The target is PdeM from Mesonia, a ligase-associated DNA damage response endonuclease, or possibly one domain of it. The site is built mostly from strands, and the binder is a 112-residue nanobody. Every structure and outcome here comes from computation, not from the bench.

Target sequence: MITIKDQHFTPDASGVLFWENNKILLVADVHFGKIAHFRKYGSAVPSSAITVNFKKLDEAIKKYNPRKLIFLGDLFHSDYNQEFKLFEHWVKHQNCSILLIKGNHDIVHPSFFKKANLEVLPHLIIGDFYLTHKPEHKPNLFTLCGHLHPGYALSGLGRQKLRLPCFYQTENQMILPAFGTFTGLYLVKSMPNESVYVCTQNEVIKVQ

Starting nanobody: EVQLVESGGGLVQAGGSLRLSCVASGITIGDNAMAWYRQPPGNERDWVATITQRLTWYADSVKGRFTVSRDNAKNTLYLQMNSLEPEDTATYYCWDNDHEIWGQGTLVTVSS

Numbering is sequential along each chain, with no antibody scheme. The target's strands offer greasy side chains, including I24, I70, L99, L121, L124, I125 and I126, alongside K68 and E119, with polar N21, N22, N117 and H123 nearby. Every swap is in the binder, and each mutant is compared with the reference, the best design so far.

In what direction, if any, would D31->M move binding, given that this CDR1 aspartate only grazes the target's E119 and L121? It is predicted to stay put. Methionine just brushes L121, probably too far out for its greasy chain to help. We keep D31.

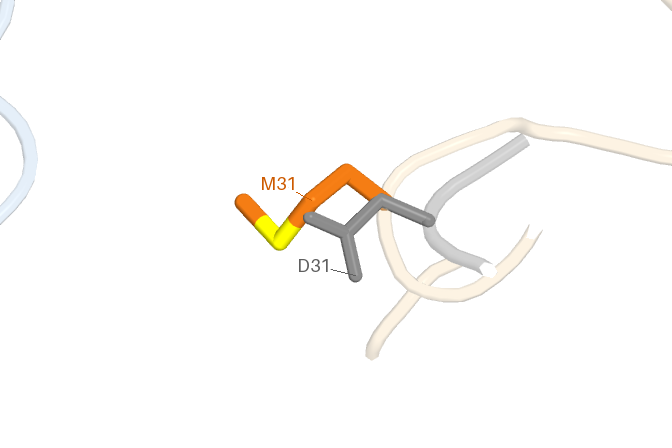
D31->M, with the old side chain gray and the new one orange; target residues, blue in these close-ups, are too distant to be drawn here. Here and below, any dashes link polar atoms that lie close in one sampled model; a bond that most other predictions lack is treated as absent in the text.

T50 in CDR2 hydrogen-bonds to the target's backbone at I125. Should T50->V worry us, or not? It should: predicted binding is far worse, so T50 stays. Valine has threonine's shape without the hydroxyl, and hardly reaches the target's L124 and I125. Binder Y37 and E100 gain hydrogen bonds, but T52 loses the target's L121 and L55 loses its L99. The missing hydroxyl may unsettle this pose, though we cannot blame the lost bond alone.

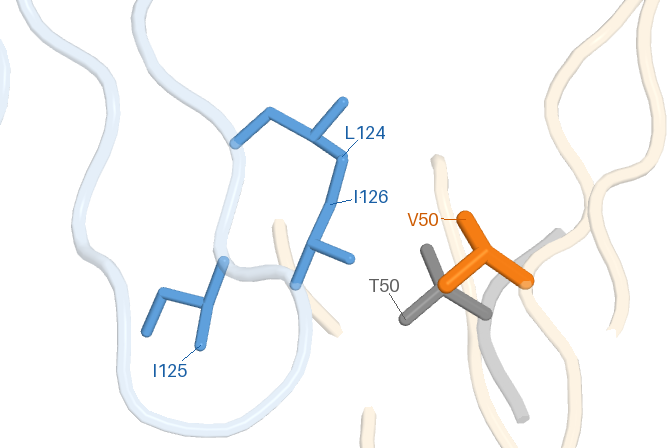
T50->V beside the target's L124, I125 and I126.

R54 in CDR2 hydrogen-bonds to the target's N117 and, through its backbone, to E119, while D31 sits at the fringe. Is D31->L/R54->L a tighter or a looser binder? Looser, by prediction, and we drop it. L54 keeps the backbone bond and rests against E119, but the N117 bond goes, and binder T52 slips off the target's L121 and L124. L31 only skims L121. Leucine may suit this polar edge poorly, but neither swap is tested alone.

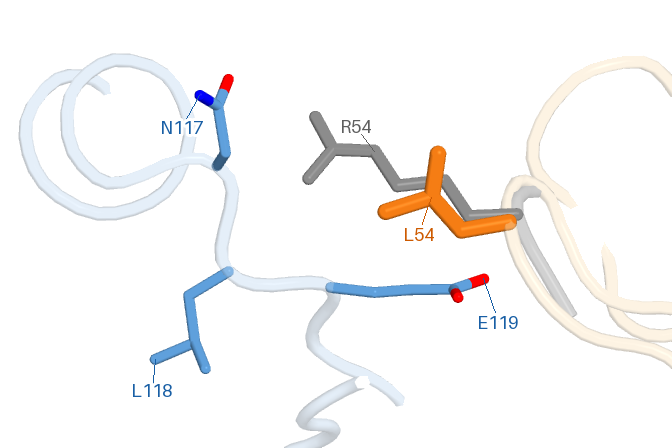
R54->L with the target's N117, L118 and E119.

A33 in CDR1 lies against the target's L121, and Q53 in CDR2 leans on its E119 and bonds to it through the backbone. Is A33->M/Q53->Y an improvement? No, it is a large predicted step backward, and is discarded. The mutant finds no reliable placement on the target. Added bulk may crowd the interface, though we cannot say at which position.

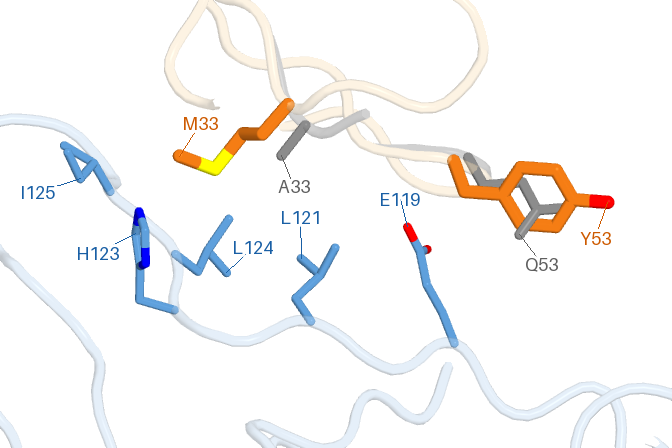
A33->M/Q53->Y near the target's E119, L121, H123, L124 and I125.

Return to D31, on the outskirts of the target's E119 and L121. How does D31->E affect recognition? Predicted recognition is essentially the same, and the reference stands. The longer acid only grazes L121, as methionine does, so this position seems to contribute little.

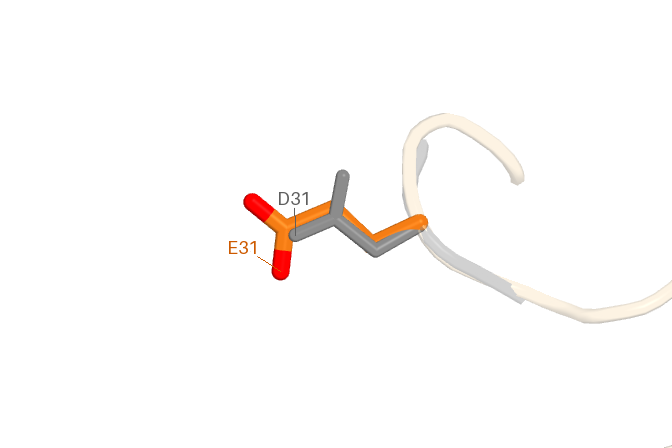
D31->E, with no target residue near enough to draw.

The backbone of CDR2's T56 hydrogen-bonds to the target's K68. Which way would T56->D move binding? Neither way, in the prediction, so T56 remains. The backbone bond survives, and no salt bridge to the lysine appears: putting opposite charges near each other does not guarantee one. Elsewhere, binder K63 gains a bond to the target's N21 backbone, while A33 loses its L121 contact.

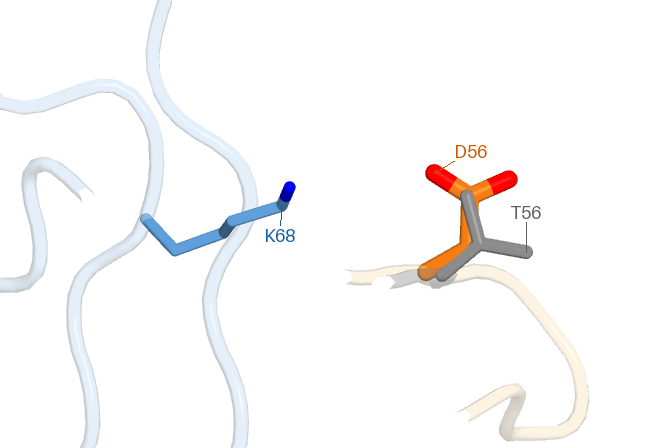
T56->D next to the target's K68.

T56 has that bond to K68, and N97 in CDR3 hydrogen-bonds with the target's H123 and I125. Is T56->L/N97->I cause for concern, or not? It is: binding is predicted to worsen sharply, and we keep neither swap. No dependable pose emerges. Isoleucine cannot make asparagine's side-chain hydrogen bonds, which is a plausible cause, but the leucine may share the blame.

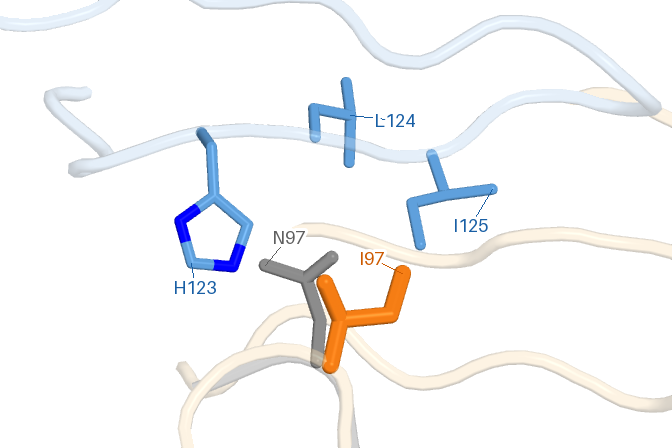
N97->I near the target's H123, L124 and I125, with the mutant laid onto the earlier design's pose.

W57 in CDR2 presses against the target's N22, I24, K68, L124 and I126. Is W57->F tighter or looser? It is predicted to be much tighter, and becomes the reference. Phenylalanine gives up N22 and reaches I70, keeping the rest. The smaller, wholly nonpolar ring probably fits this greasy patch better.

The surroundings shift too. In the binder framework, D60 and K63 gain hydrogen bonds to the target's N21, while binder A33 eases off L121 and L55 off the target's S97. Notice that T50 also loses its bond to the target's I125, so that bond cannot be indispensable.

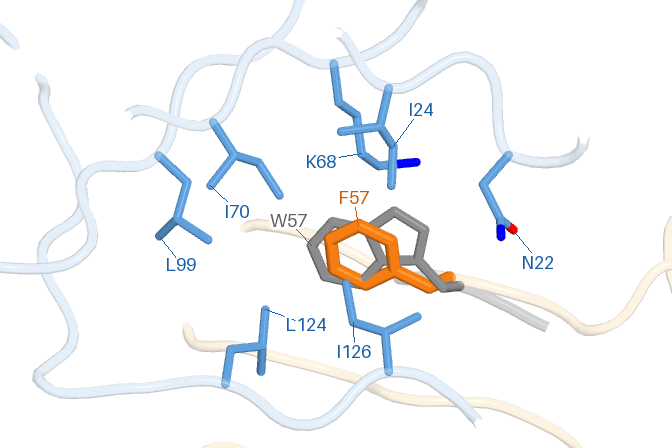
W57->F among the target's N22, I24, K68, I70, L99, L124 and I126.

Next door, Y58 makes only glancing contact with the target's N22. Does Y58->W improve on the reference? No, the two are predicted to be roughly equal, and Y58 stays. Tryptophan is just as loosely engaged with N22, so the larger ring apparently finds nothing more to cover.

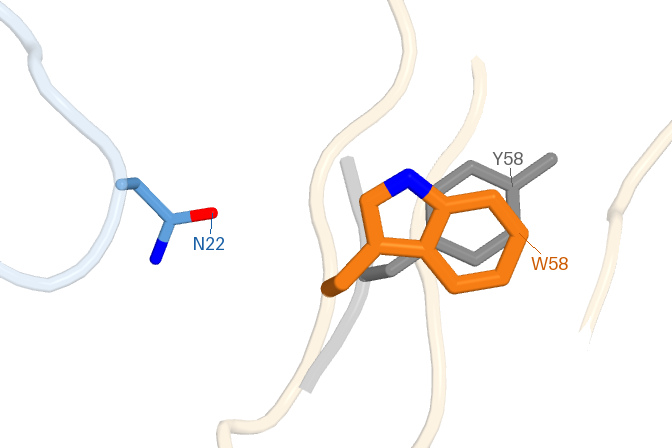
Y58->W near the target's N22.

A33 now only skims the target's L121 and L124, while L55 in CDR2 rests on its K68 and L99. What does A33->P/L55->M do to recognition? Predicted recognition improves, and both swaps enter the reference. Proline settles against L121 and L124, and methionine extends its reach to the target's S97 and I98, although binder W95 loses its hold on I125. A compact ring and a flexible chain may each fill spare room, but we cannot divide the credit.

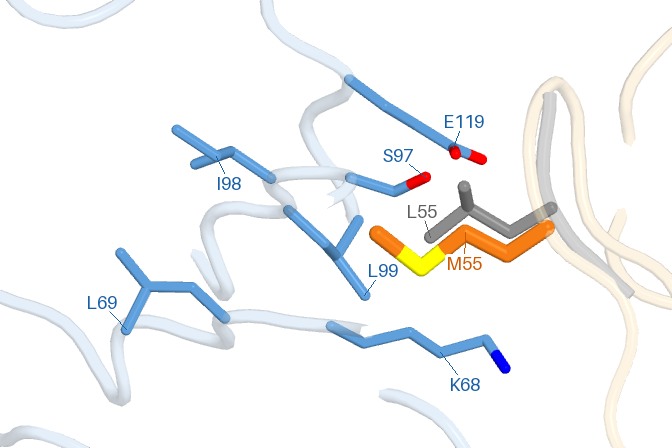
L55->M with the target's K68, L69, S97, I98, L99 and E119.

F57 nestles among the target's I24, K68, I70, L124 and I126. Where would F57->Y take binding? Steeply downward, in the prediction, so we keep phenylalanine. Tyrosine loses I70, holds the other contacts and shows no new hydrogen bond. The likely cost is a hydroxyl pushed into greasy surroundings without a partner.

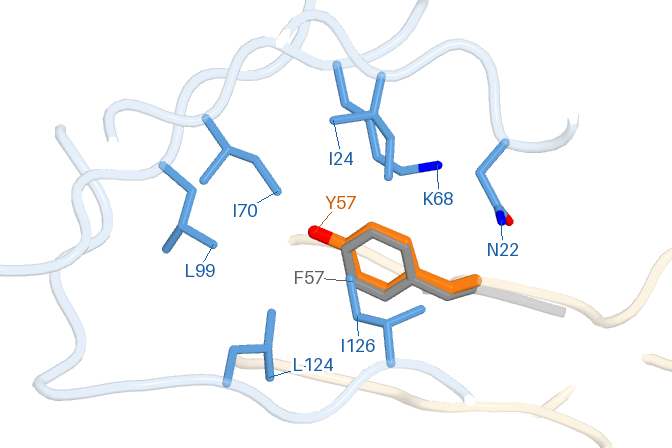
F57->Y among the target's N22, I24, K68, I70, L99, L124 and I126.

R54 lies against the target's N117 and E119, hydrogen-bonding to the first and, by its backbone, to the second. Need we worry about R54->H? No, it is predicted to leave binding alone, and the reference is unchanged. Histidine loses N117 but preserves the backbone bond and packing at E119. The N117 bond thus looks dispensable, and is unlikely by itself to explain the double-leucine result.

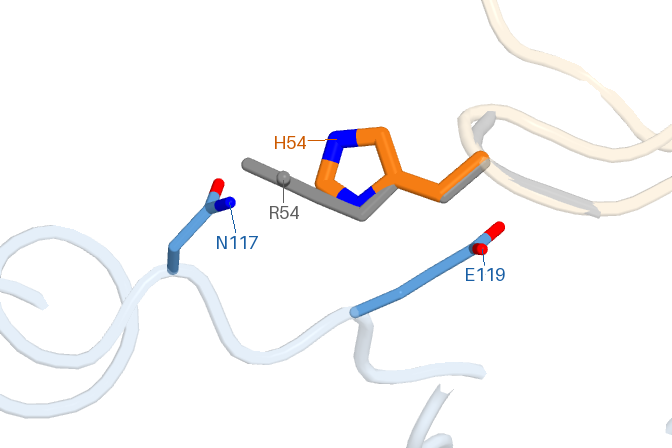
R54->H beside the target's N117 and E119.

Take R54 again, at the target's N117 and E119, together with F57 in its greasy patch. Is R54->H/F57->M tighter or looser? Neither: predicted affinity matches the reference, which we retain. H54 touches N117 and makes backbone bonds to the target's S97 and E119. M57 gives up I70 and L124 but picks up N22. Meanwhile binder M55 reaches I70, and Y37 and Y58 gain hydrogen bonds. Since histidine alone changes little, methionine seems an acceptable nonpolar filler at 57, perhaps helped by those adjustments.

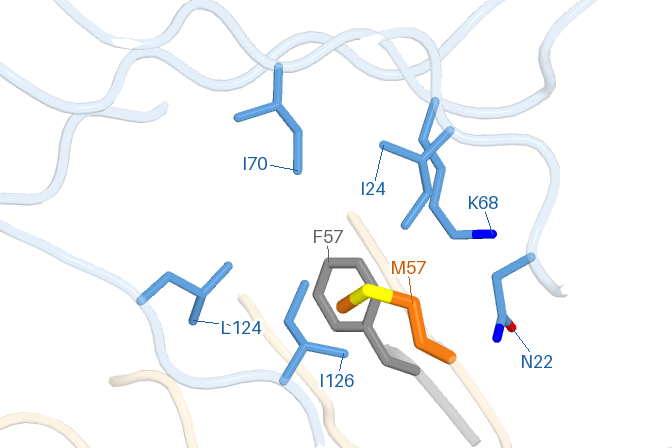
F57->M with the target's N22, I24, K68, I70, L124 and I126.

Would R54->S, at that same contact with the target's N117 and E119, be an improvement? No, it is predicted to be about equal, so arginine stays. Serine lets go of N117, keeps the backbone bond to E119 and adds another hydrogen bond there. Polar side chains of very different sizes appear to serve, perhaps because the backbone does much of the work.

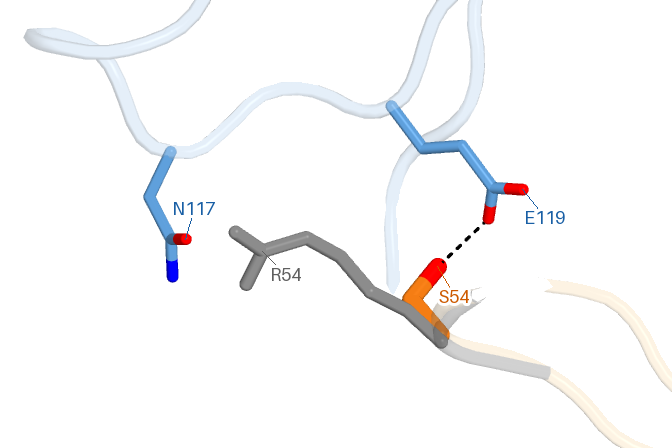
R54->S beside the target's N117 and E119.

In the current reference, binder N97 only brushes the target's H123 and I125. How does N97->Q affect recognition? It is predicted to improve, and Q97 joins the reference. Glutamine hydrogen-bonds to the target's backbone at H123 and I125 and to the histidine itself, while binder W95 regains its contact with I125. An extra methylene probably carries the same amide across a gap that has opened since the start.

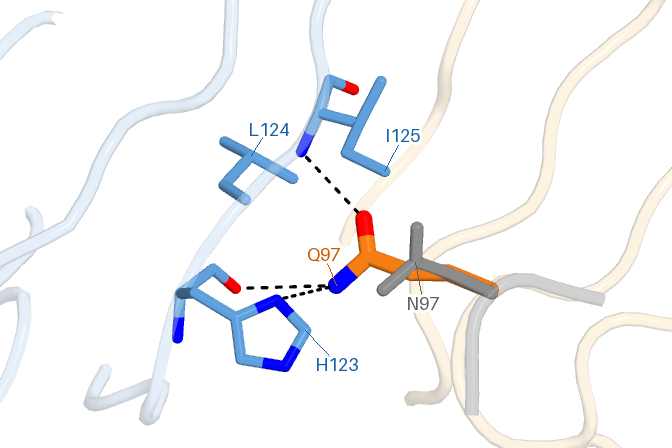
N97->Q with the target's H123, L124 and I125.

T50 is now scarcely in contact with the target's I125, and F57 sits against its I24, K68, L124 and I126. In what direction would T50->W/F57->Q move binding? Far downward, by prediction, and the mutant is set aside. It has no trustworthy pose to inspect. Tryptophan may be too large at 50, and glutamine too polar at 57; either or both could be responsible.

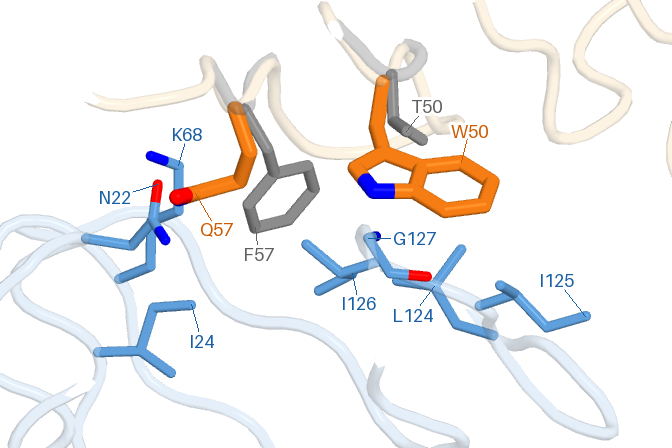
T50->W/F57->Q near the target's N22, I24, K68 and L124 through G127, with the mutant laid onto the earlier design's pose.

The best design overall therefore carries A33->P/L55->M/W57->F/N97->Q. It is predicted to bind far better than the starting nanobody, with a confidently modelled interface.

Final sequence: EVQLVESGGGLVQAGGSLRLSCVASGITIGDNPMAWYRQPPGNERDWVATITQRMTFYADSVKGRFTVSRDNAKNTLYLQMNSLEPEDTATYYCWDQDHEIWGQGTLVTVSS

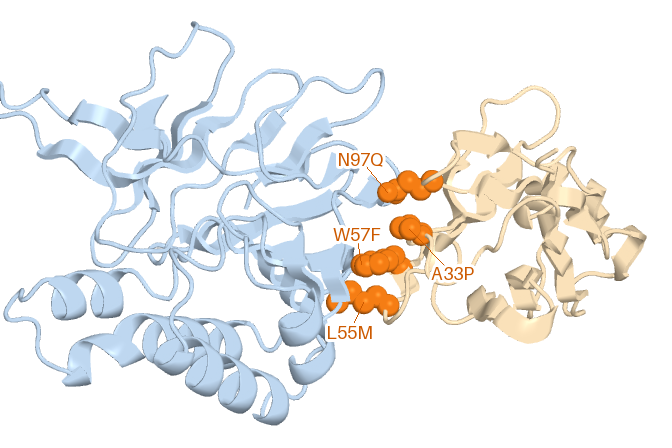
The whole final complex, with the target pale blue, the binder pale orange and the side chains that differ from the start as orange spheres.

So what does this target want? The predictions favor a nonpolar side chain at binder position 57, against the target's I24, K68, L124 and I126, with phenylalanine ahead of tryptophan and methionine apparently tolerated. As a pair, they favor compact proline at 33, on the target's L121 and L124, and flexible methionine at 55, along its S97 to L99. At binder position 97 they favor an amide long enough to reach the target's backbone at H123 and I125.

Around these, binder T52 through R54 hold the target's E119, the T56 backbone holds K68, W47 and W95 cover I125 to G127, and D60 and K63 bond to N21. Position 54 accepts several polar residues, 56 accepts aspartate, and 31 and 58 offer little in the swaps tried. The predictions argue against tyrosine at 57 and valine at 50. More tentatively, since these swaps come in pairs, they discourage bulk at 33, 50 or 53, greasy branched residues at 54, 56 or 97, and glutamine at 57.